Engineer: The target is the ribonuclease VapC from Actinomycetes: MFLLDKSAFEQRRTNEQVAARINRHLSVGELATCEIIALEILYSARSAADHTAMRATLDGLEWLPVTNAVMQRALEVQALLAQRGQHRRPVPDLVIAATAEEHGAAVLHYDEDFDLIAEATGQPTEWITAPRGT

The starting design is a 75-residue minibinder: MSIKEMLGLPESGEYPLEVLIDAAEKKIRHLKFGKTVAEIAKETGTEPKEDMEEVIEIAQERIDIYEKIYNKLTQ

A model of the two together, with the target as the first chain:
């Protein structure tokens, strides 16, 4: 199971191999979302009709709940990162990582912040495609 | 793989039967949605037919597994 971060989703527009990979995971039931990711994706909707259509597609995925336990874990991880001087990560990334960890999913991403979080937690994360500058 | 793990539930948890049934139904619903997406992509030619036939088969095999779990839980 992969939790699809918006950073990975955004790569689909310029990389057909990313789009094909996302569609394969979706089609075989290996793709999940959560409330934070859905809010970030739906932010891009151009109208109420577009928002409704995008939401219907998201409702077809598995949803990993952002629970109180997830939020408490995100706080714990931020404290672990603070011991390394690294606590100034985007708040959504902390919540997304904690959501994936609590539900036994890997984060599928295009954002180096997930590498830093995984160094602290040991959770599985994966780049959707080779990171920029490799 | 345990029933809890297959349903995406923590191994340490204890779950009422209704929770297990609901989890199985949700898995089936999401797999059927994904299969439908692949079927549409095949019919419209937006993805290679052979690739979509492969993912449809995988999705159906997984639906069959979770339907078997659902049937055992509802006996």
């Amino acid at each position: 199971m992969f939790l699809l971060d918006k950073s990975a989703f955004e790569q689909r527009r310029t990389n057909e191999q990313v789009a094909a990979r996302i569609n394969r995971h979706l089609s075989v039931g290996e793709l999940a979302t959560c409330e934070i990711i859905a809010l970030e994706i739906l932010y891009s909707a151009r109208s109420a009709a577009d928002h409704t259509a995008m939401r219907a597609t998201l409702d077809g995925l598995e949803w990993l709940p952002v629970t109180n336990a997830v939020m408490q874990r995100a706080l714990e991880v931020q404290a672990l990162l603070a011991q390394r001087g690294q606590h100034r990560r985007p708040v959504p990334d902390l919540v997304i990582a904690a959501t994936a960890e609590e539900h036994g999913a890997a984060v599928l991403h295009y954002d180096e912040d997930f590498d830093l979080i995984a160094e602290a937690t040991g959770q599985p994360t994966e780049w959707i495609t080779a990171p920029r500058g490799t | 793989m345990s029933i809890k793990e297959m349903l995406g539930l923590p191994e340490s948890g204890e779950y009422p039967l209704e929770v297990l049934i609901d989890a199985a139904e949700k898995k089936i619903r999401h797999l059927k949605f994904g299969k439908t997406v692949a079927e549409i992509a095949k019919e419209t030619g937006t993805e290679p037919k052979e690739d979509m036939e492969e993912v449809i088969e995988i999705a159906q095999e997984r639906i069959d597994i979770y339907e078997k779990i659902y049937n055992k839980l509802t006996q």

How does it sit?

Analyst: All structures and binding effects here are computed predictions, not measurements. On binder helix 2, Lys27 forms a salt bridge with target Glu62, His30 hydrogen-bonds to the backbone of Gly60 and Leu61, Phe33 rests on Gly60, and Val37 on Leu26. The binder's loop residue Glu47 hydrogen-bonds to target Asn23. On helix 3, Glu54 pairs with target Arg24, Val55 and Ile58 meet Val28, and Arg62 reaches Val28 and Glu30.

Engineer: Does Lys35Asn/Ala59Trp, in the binder, make the association less stable?

Analyst: Yes, it is predicted to be far less stable, with no reliable binding mode. Lys35 in helix 2 only grazes target Ser27, and Ala59 in helix 3 brushes Ser27 and Val28. Tryptophan may be too bulky there, but the two effects cannot be separated. The starting design stays as the template, the base for further substitutions.

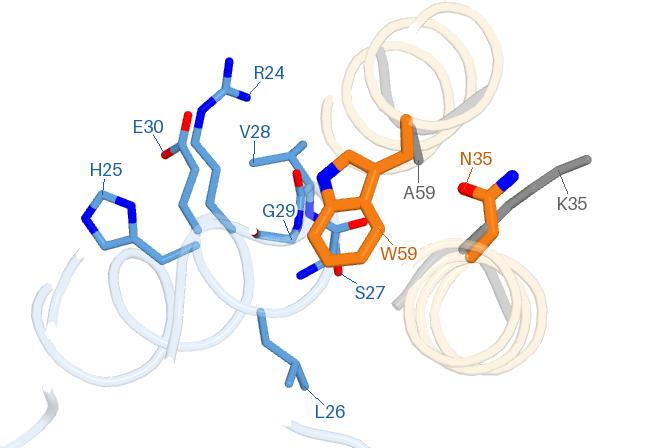
Lys35Asn/Ala59Trp is overlaid on the template's pose near target Ser27 and Val28, with old side chains gray, new ones orange and target residues blue. The close-ups each come from a single predicted structure, whose polar contacts are dashed; only those that persist from model to model count as bonds in the text.

Engineer: If we swap in His30Gln/Ile58Asn, does the binder hold on any differently?

Analyst: Yes, its predicted hold is far weaker, and its placement becomes uncertain. The mutant replaces both the histidine bonded to the target backbone and the isoleucine against target Val28. Polar asparagine plausibly suits that valine poorly, though either substitution could be responsible.

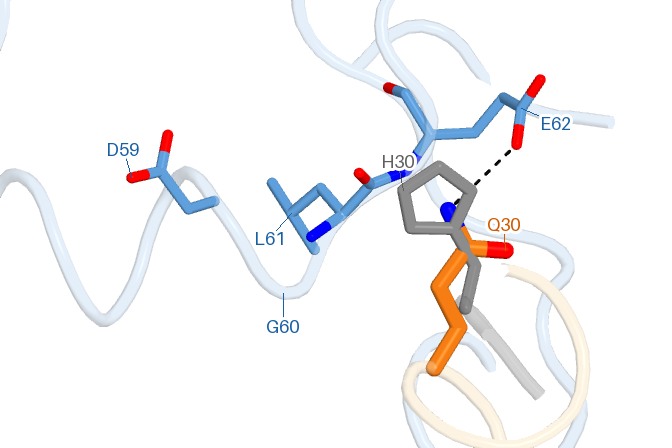
His30Gln is shown beside target Gly60, Leu61 and Glu62.

Engineer: Might Val55Ala be expected to bind more poorly?

Analyst: No, it is expected to bind far better, and it becomes the template. Valine presses against target Arg24, Ser27 and Val28, whereas alanine just skims them. Binder Lys27 gains packing on target Glu62, and Glu47 on Asn23. The smaller side chain may let the whole binder settle more comfortably.

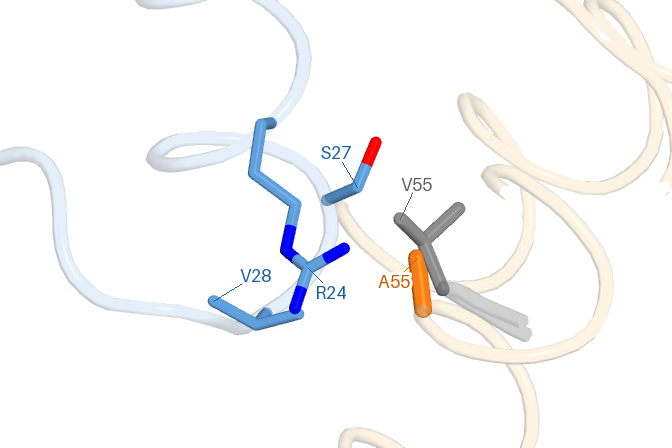
Val55Ala is shown with target Arg24, Ser27 and Val28.

Engineer: Does His30Arg destabilize the association?

Analyst: Yes, predicted stability falls, so the template stands. Arginine keeps the hydrogen bond to target Leu61 and adds a salt bridge to Glu62, but loses the bond to Gly60. Binder Glu47 also gains contacts with target Ala20 and Asn23. The long side chain may fit less well, although the contacts alone do not explain the decline.

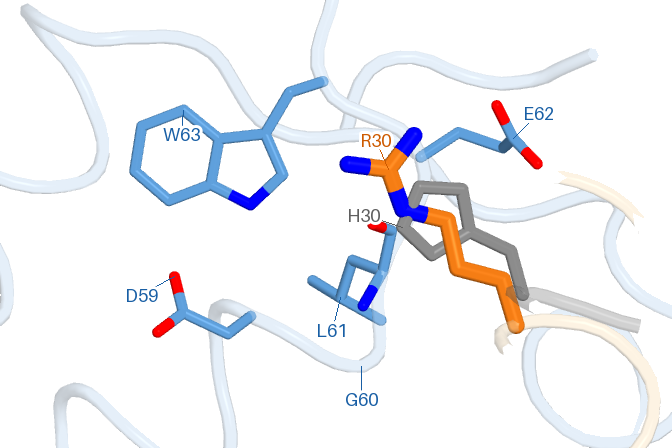
His30Arg is shown with target Gly60, Leu61 and Glu62.

Engineer: With Glu54Leu, is the hold any different?

Analyst: Yes, the modelled hold is far weaker, with no dependable arrangement. Leucine cannot replace the glutamate's salt bridge to target Arg24, which suggests that this charge pair helps position helix 3. We keep Glu54.

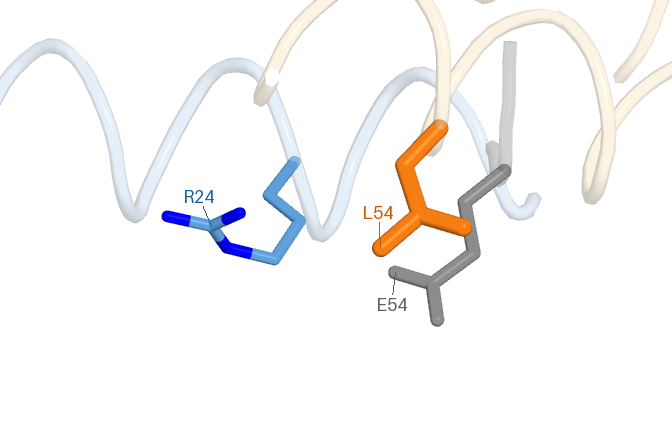
Glu54Leu is shown opposite target Arg24.

Engineer: Should we expect poorer binding from Leu31Ser/Glu47Ala?

Analyst: Yes, far poorer binding is predicted, and no clear pose emerges. Leu31 in helix 2 lightly touches target Val28 and Gly29, while Glu47 lies against Asn23. Both side chains shrink, perhaps removing support in two places, but neither can be singled out. Neither is kept.

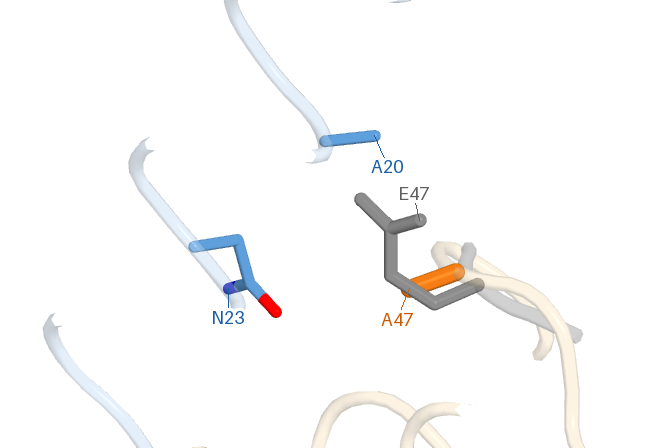
Glu47Ala is overlaid on the template's pose beside target Ala20 and Asn23.

Engineer: Is the association less stable with His30Tyr/Arg62Asp?

Analyst: Yes, far less stable in the prediction, with no trustworthy placement. Binder Arg62 donates a hydrogen bond to the backbone of target Val28 and pairs with Glu30. Aspartate can do neither and may repel that glutamate. Tyrosine could also crowd the histidine's site by target Gly60 and Leu61, so the cause stays open.

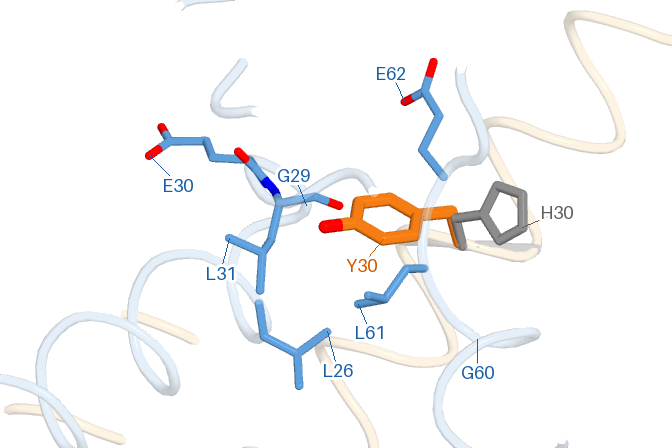
His30Tyr is overlaid on the template's pose near target Gly60, Leu61 and Glu62.

Engineer: Does swapping in Glu47Leu alter the hold?

Analyst: Yes, it is predicted to loosen, so glutamate stays. Leucine extends the loop's contact from target Asn23 to Ala19 and Ala20, and helix 2 picks up contacts too. However, binder Lys27 stops packing on target Glu62, and binder Arg62 on Glu30. The binder may shift, trading one part of the interface for another.

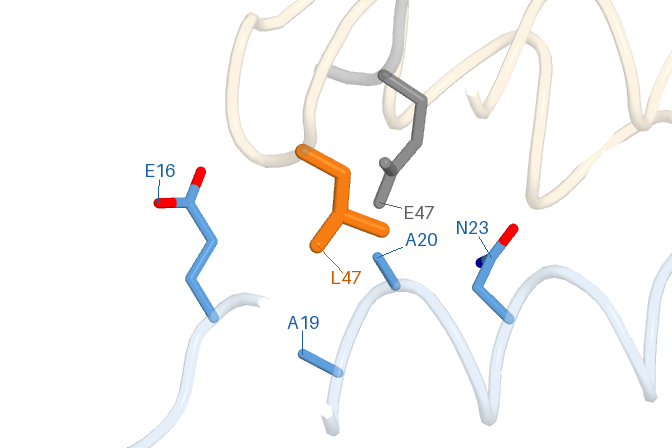
Glu47Leu is shown with target Ala19, Ala20 and Asn23.

Engineer: Might His30Asn bind more poorly?

Analyst: No, predicted binding is similar, and the template keeps histidine. Asparagine still leans on target Glu62 but loses both backbone hydrogen bonds and the packing on Leu61. Those bonds therefore seem dispensable. Set beside arginine, this hints that a compact polar side chain matters more.

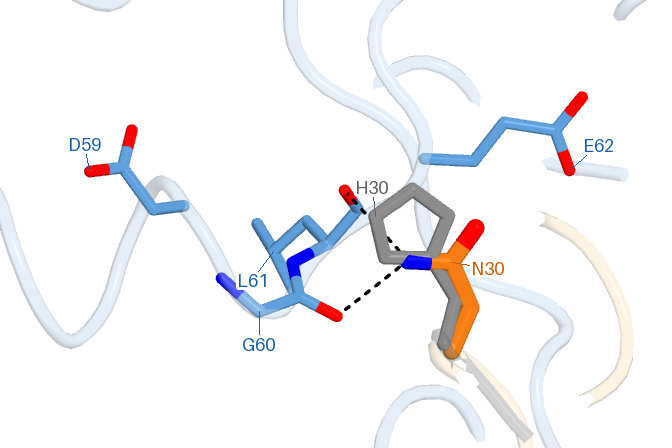
His30Asn is shown with target Gly60, Leu61 and Glu62.

Engineer: Does Glu54Phe/Ala55Val make the complex less stable?

Analyst: Yes, computed stability drops sharply, leaving the pose unresolved. Phenylalanine removes the salt bridge to target Arg24, and valine restores the bulk against Arg24, Ser27 and Val28. Earlier comparisons disfavor both losing that glutamate and having that valine, so both probably contribute.

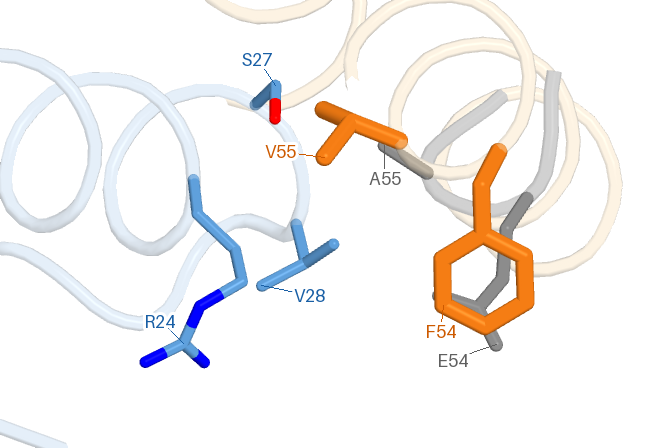
Glu54Phe/Ala55Val is shown with target Arg24, Ser27 and Val28.

Engineer: Does the binder hold on differently with Ala24Val?

Analyst: Yes, it is predicted to hold far less well, so alanine stays. Neither residue at this helix 2 position makes lasting contact with the target, yet nearby Lys27 loses its packing on target Glu62. Branched valine may disturb the helix, but the contacts hardly account for so large a loss.

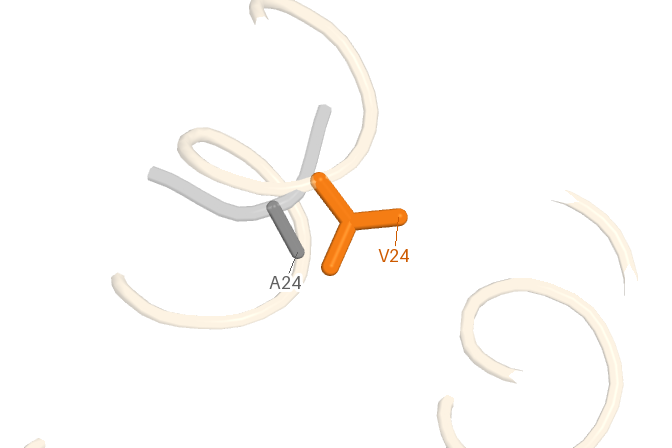
Ala24Val is shown with no target residue close enough to draw.

Engineer: Would Phe33Lys/Ala41Leu be expected to bind more poorly?

Analyst: Yes, far more poorly in the prediction, with no convincing pose. In the template, Phe33 covers target Leu26 and Gly60, while Ala41, further along helix 2, has no regular contact. A charged lysine may be a poor cover for that patch, though this mutant alone cannot assign the blame. The template is unchanged.

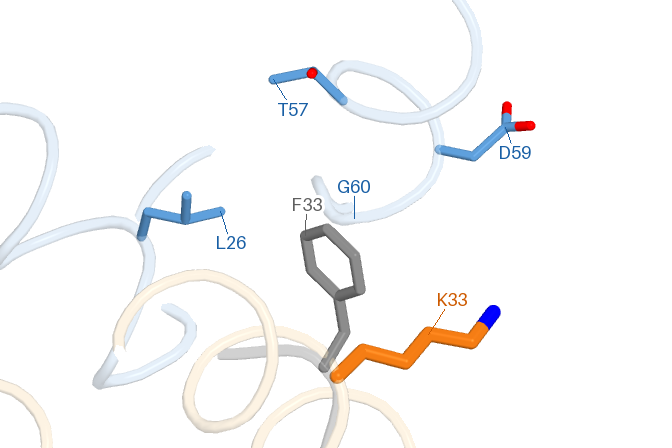
Phe33Lys is shown with target Leu26, Thr57 and Gly60.

Engineer: Does Met52Ala reduce the stability of the association?

Analyst: No, predicted stability is about the same. This helix 3 methionine only brushes target Asn23 and Ser27, and alanine has no persistent contact. The touch seems to add little, and with no gain the template retains methionine.

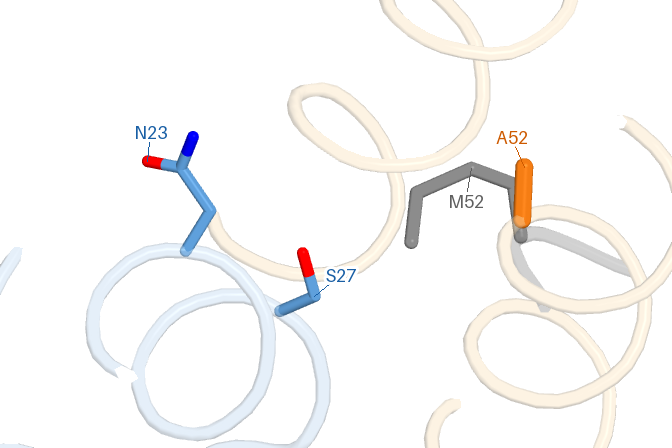
Met52Ala is shown near target Asn23 and Ser27.

Engineer: If we swap in Leu31Met, does the hold change?

Analyst: Yes, the modelled hold weakens greatly, and the binder finds no reliable position. Leucine's slight contact with target Val28 and Gly29 does not explain this. Since methionine is also hydrophobic, leucine's shape may matter, perhaps for the binder's own packing. Leu31 stays.

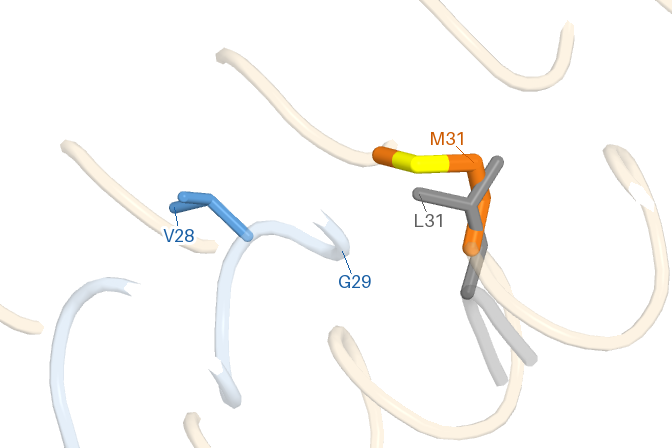
Leu31Met is shown beside target Val28 and Gly29.

Engineer: Might Lys27Ser/Glu47Asp bind more poorly?

Analyst: Yes, far poorer binding is expected, with no well-defined pose. Serine cannot make lysine's salt bridge to target Glu62, and aspartate keeps the loop's charge but has less reach toward Asn23. Either loss could matter, and neither substitution is adopted.

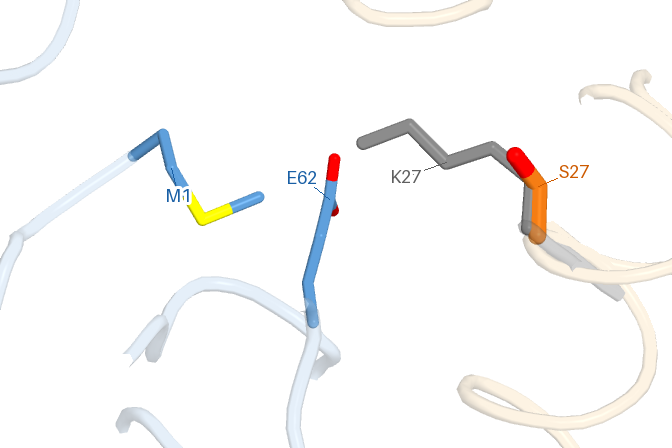
Lys27Ser is overlaid on the template's pose near target Met1 and Glu62.

Engineer: Does Ala41Leu/Arg62Lys make the association less stable?

Analyst: No, it is predicted to become more stable, and this mutant becomes the template. Leucine reaches target Asn23, where alanine has no steady contact. Lysine keeps arginine's hydrogen bond to the Val28 backbone and its salt bridge to Glu30, though not its packing on Glu30. Binder Glu47 gains packing on target Ala20 and a hydrogen bond to Asn23.

Fuller coverage of Asn23 may help, but neither substitution is tested alone. Since Leu41 is tolerated here, Phe33Lys looks the likelier cause of the earlier loss.

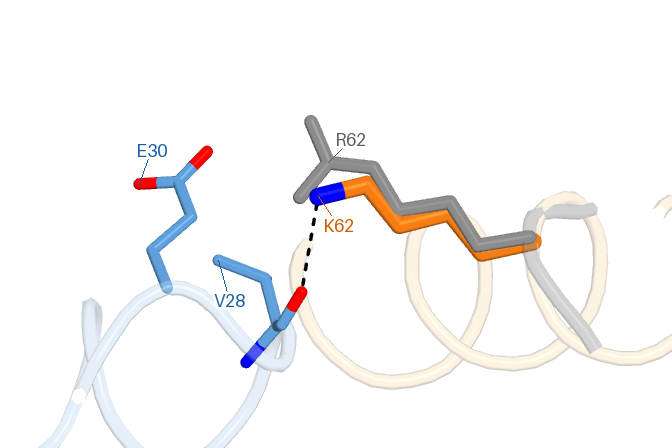
Arg62Lys is shown with target Val28 and Glu30.

Engineer: Which design is best overall?

Analyst: The one carrying Ala41Leu/Val55Ala/Arg62Lys, with a confidently modelled interface and far better predicted binding than the start: MSIKEMLGLPESGEYPLEVLIDAAEKKIRHLKFGKTVAEILKETGTEPKEDMEEAIEIAQEKIDIYEKIYNKLTQ

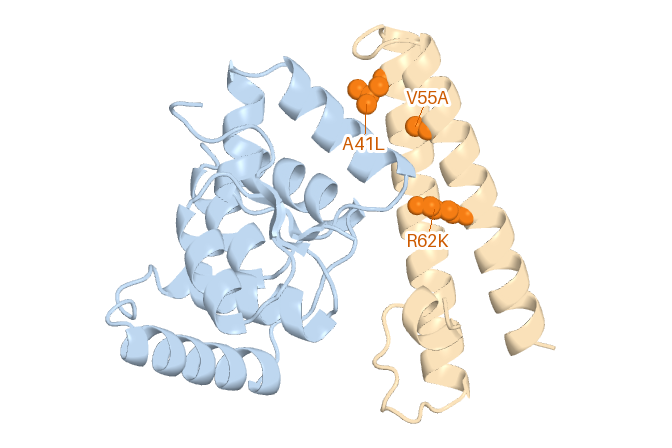
The final complex shows the target in pale blue, the binder in pale orange, and the Ala41Leu/Val55Ala/Arg62Lys side chains as orange spheres.

Engineer: What does this target want from a binder?

Analyst: The predictions favor hydrophobic contacts flanked by complementary charges. Binder Phe33, Val37 and Ile58 cover target Gly60, Leu26 and Val28, respectively. Glu54 pairs with target Arg24, while positive side chains at binder positions 27 and 62 meet target Glu62 and Glu30. Of these, only Glu54 is tested alone, so the others rest on contacts and paired substitutions.

The models also favor a small residue at binder position 55, a compact polar one such as histidine or asparagine at 30, and glutamate at 47 beside target Asn23. Leucine at 41 is favored in combination with lysine at 62.

They argue against bulk at 55, arginine at 30, and leucine in place of either Glu47 or Glu54. They also favor leaving binder Ala24 and Leu31 alone, since even modest substitutions at these scarcely contacting positions carry a large predicted cost.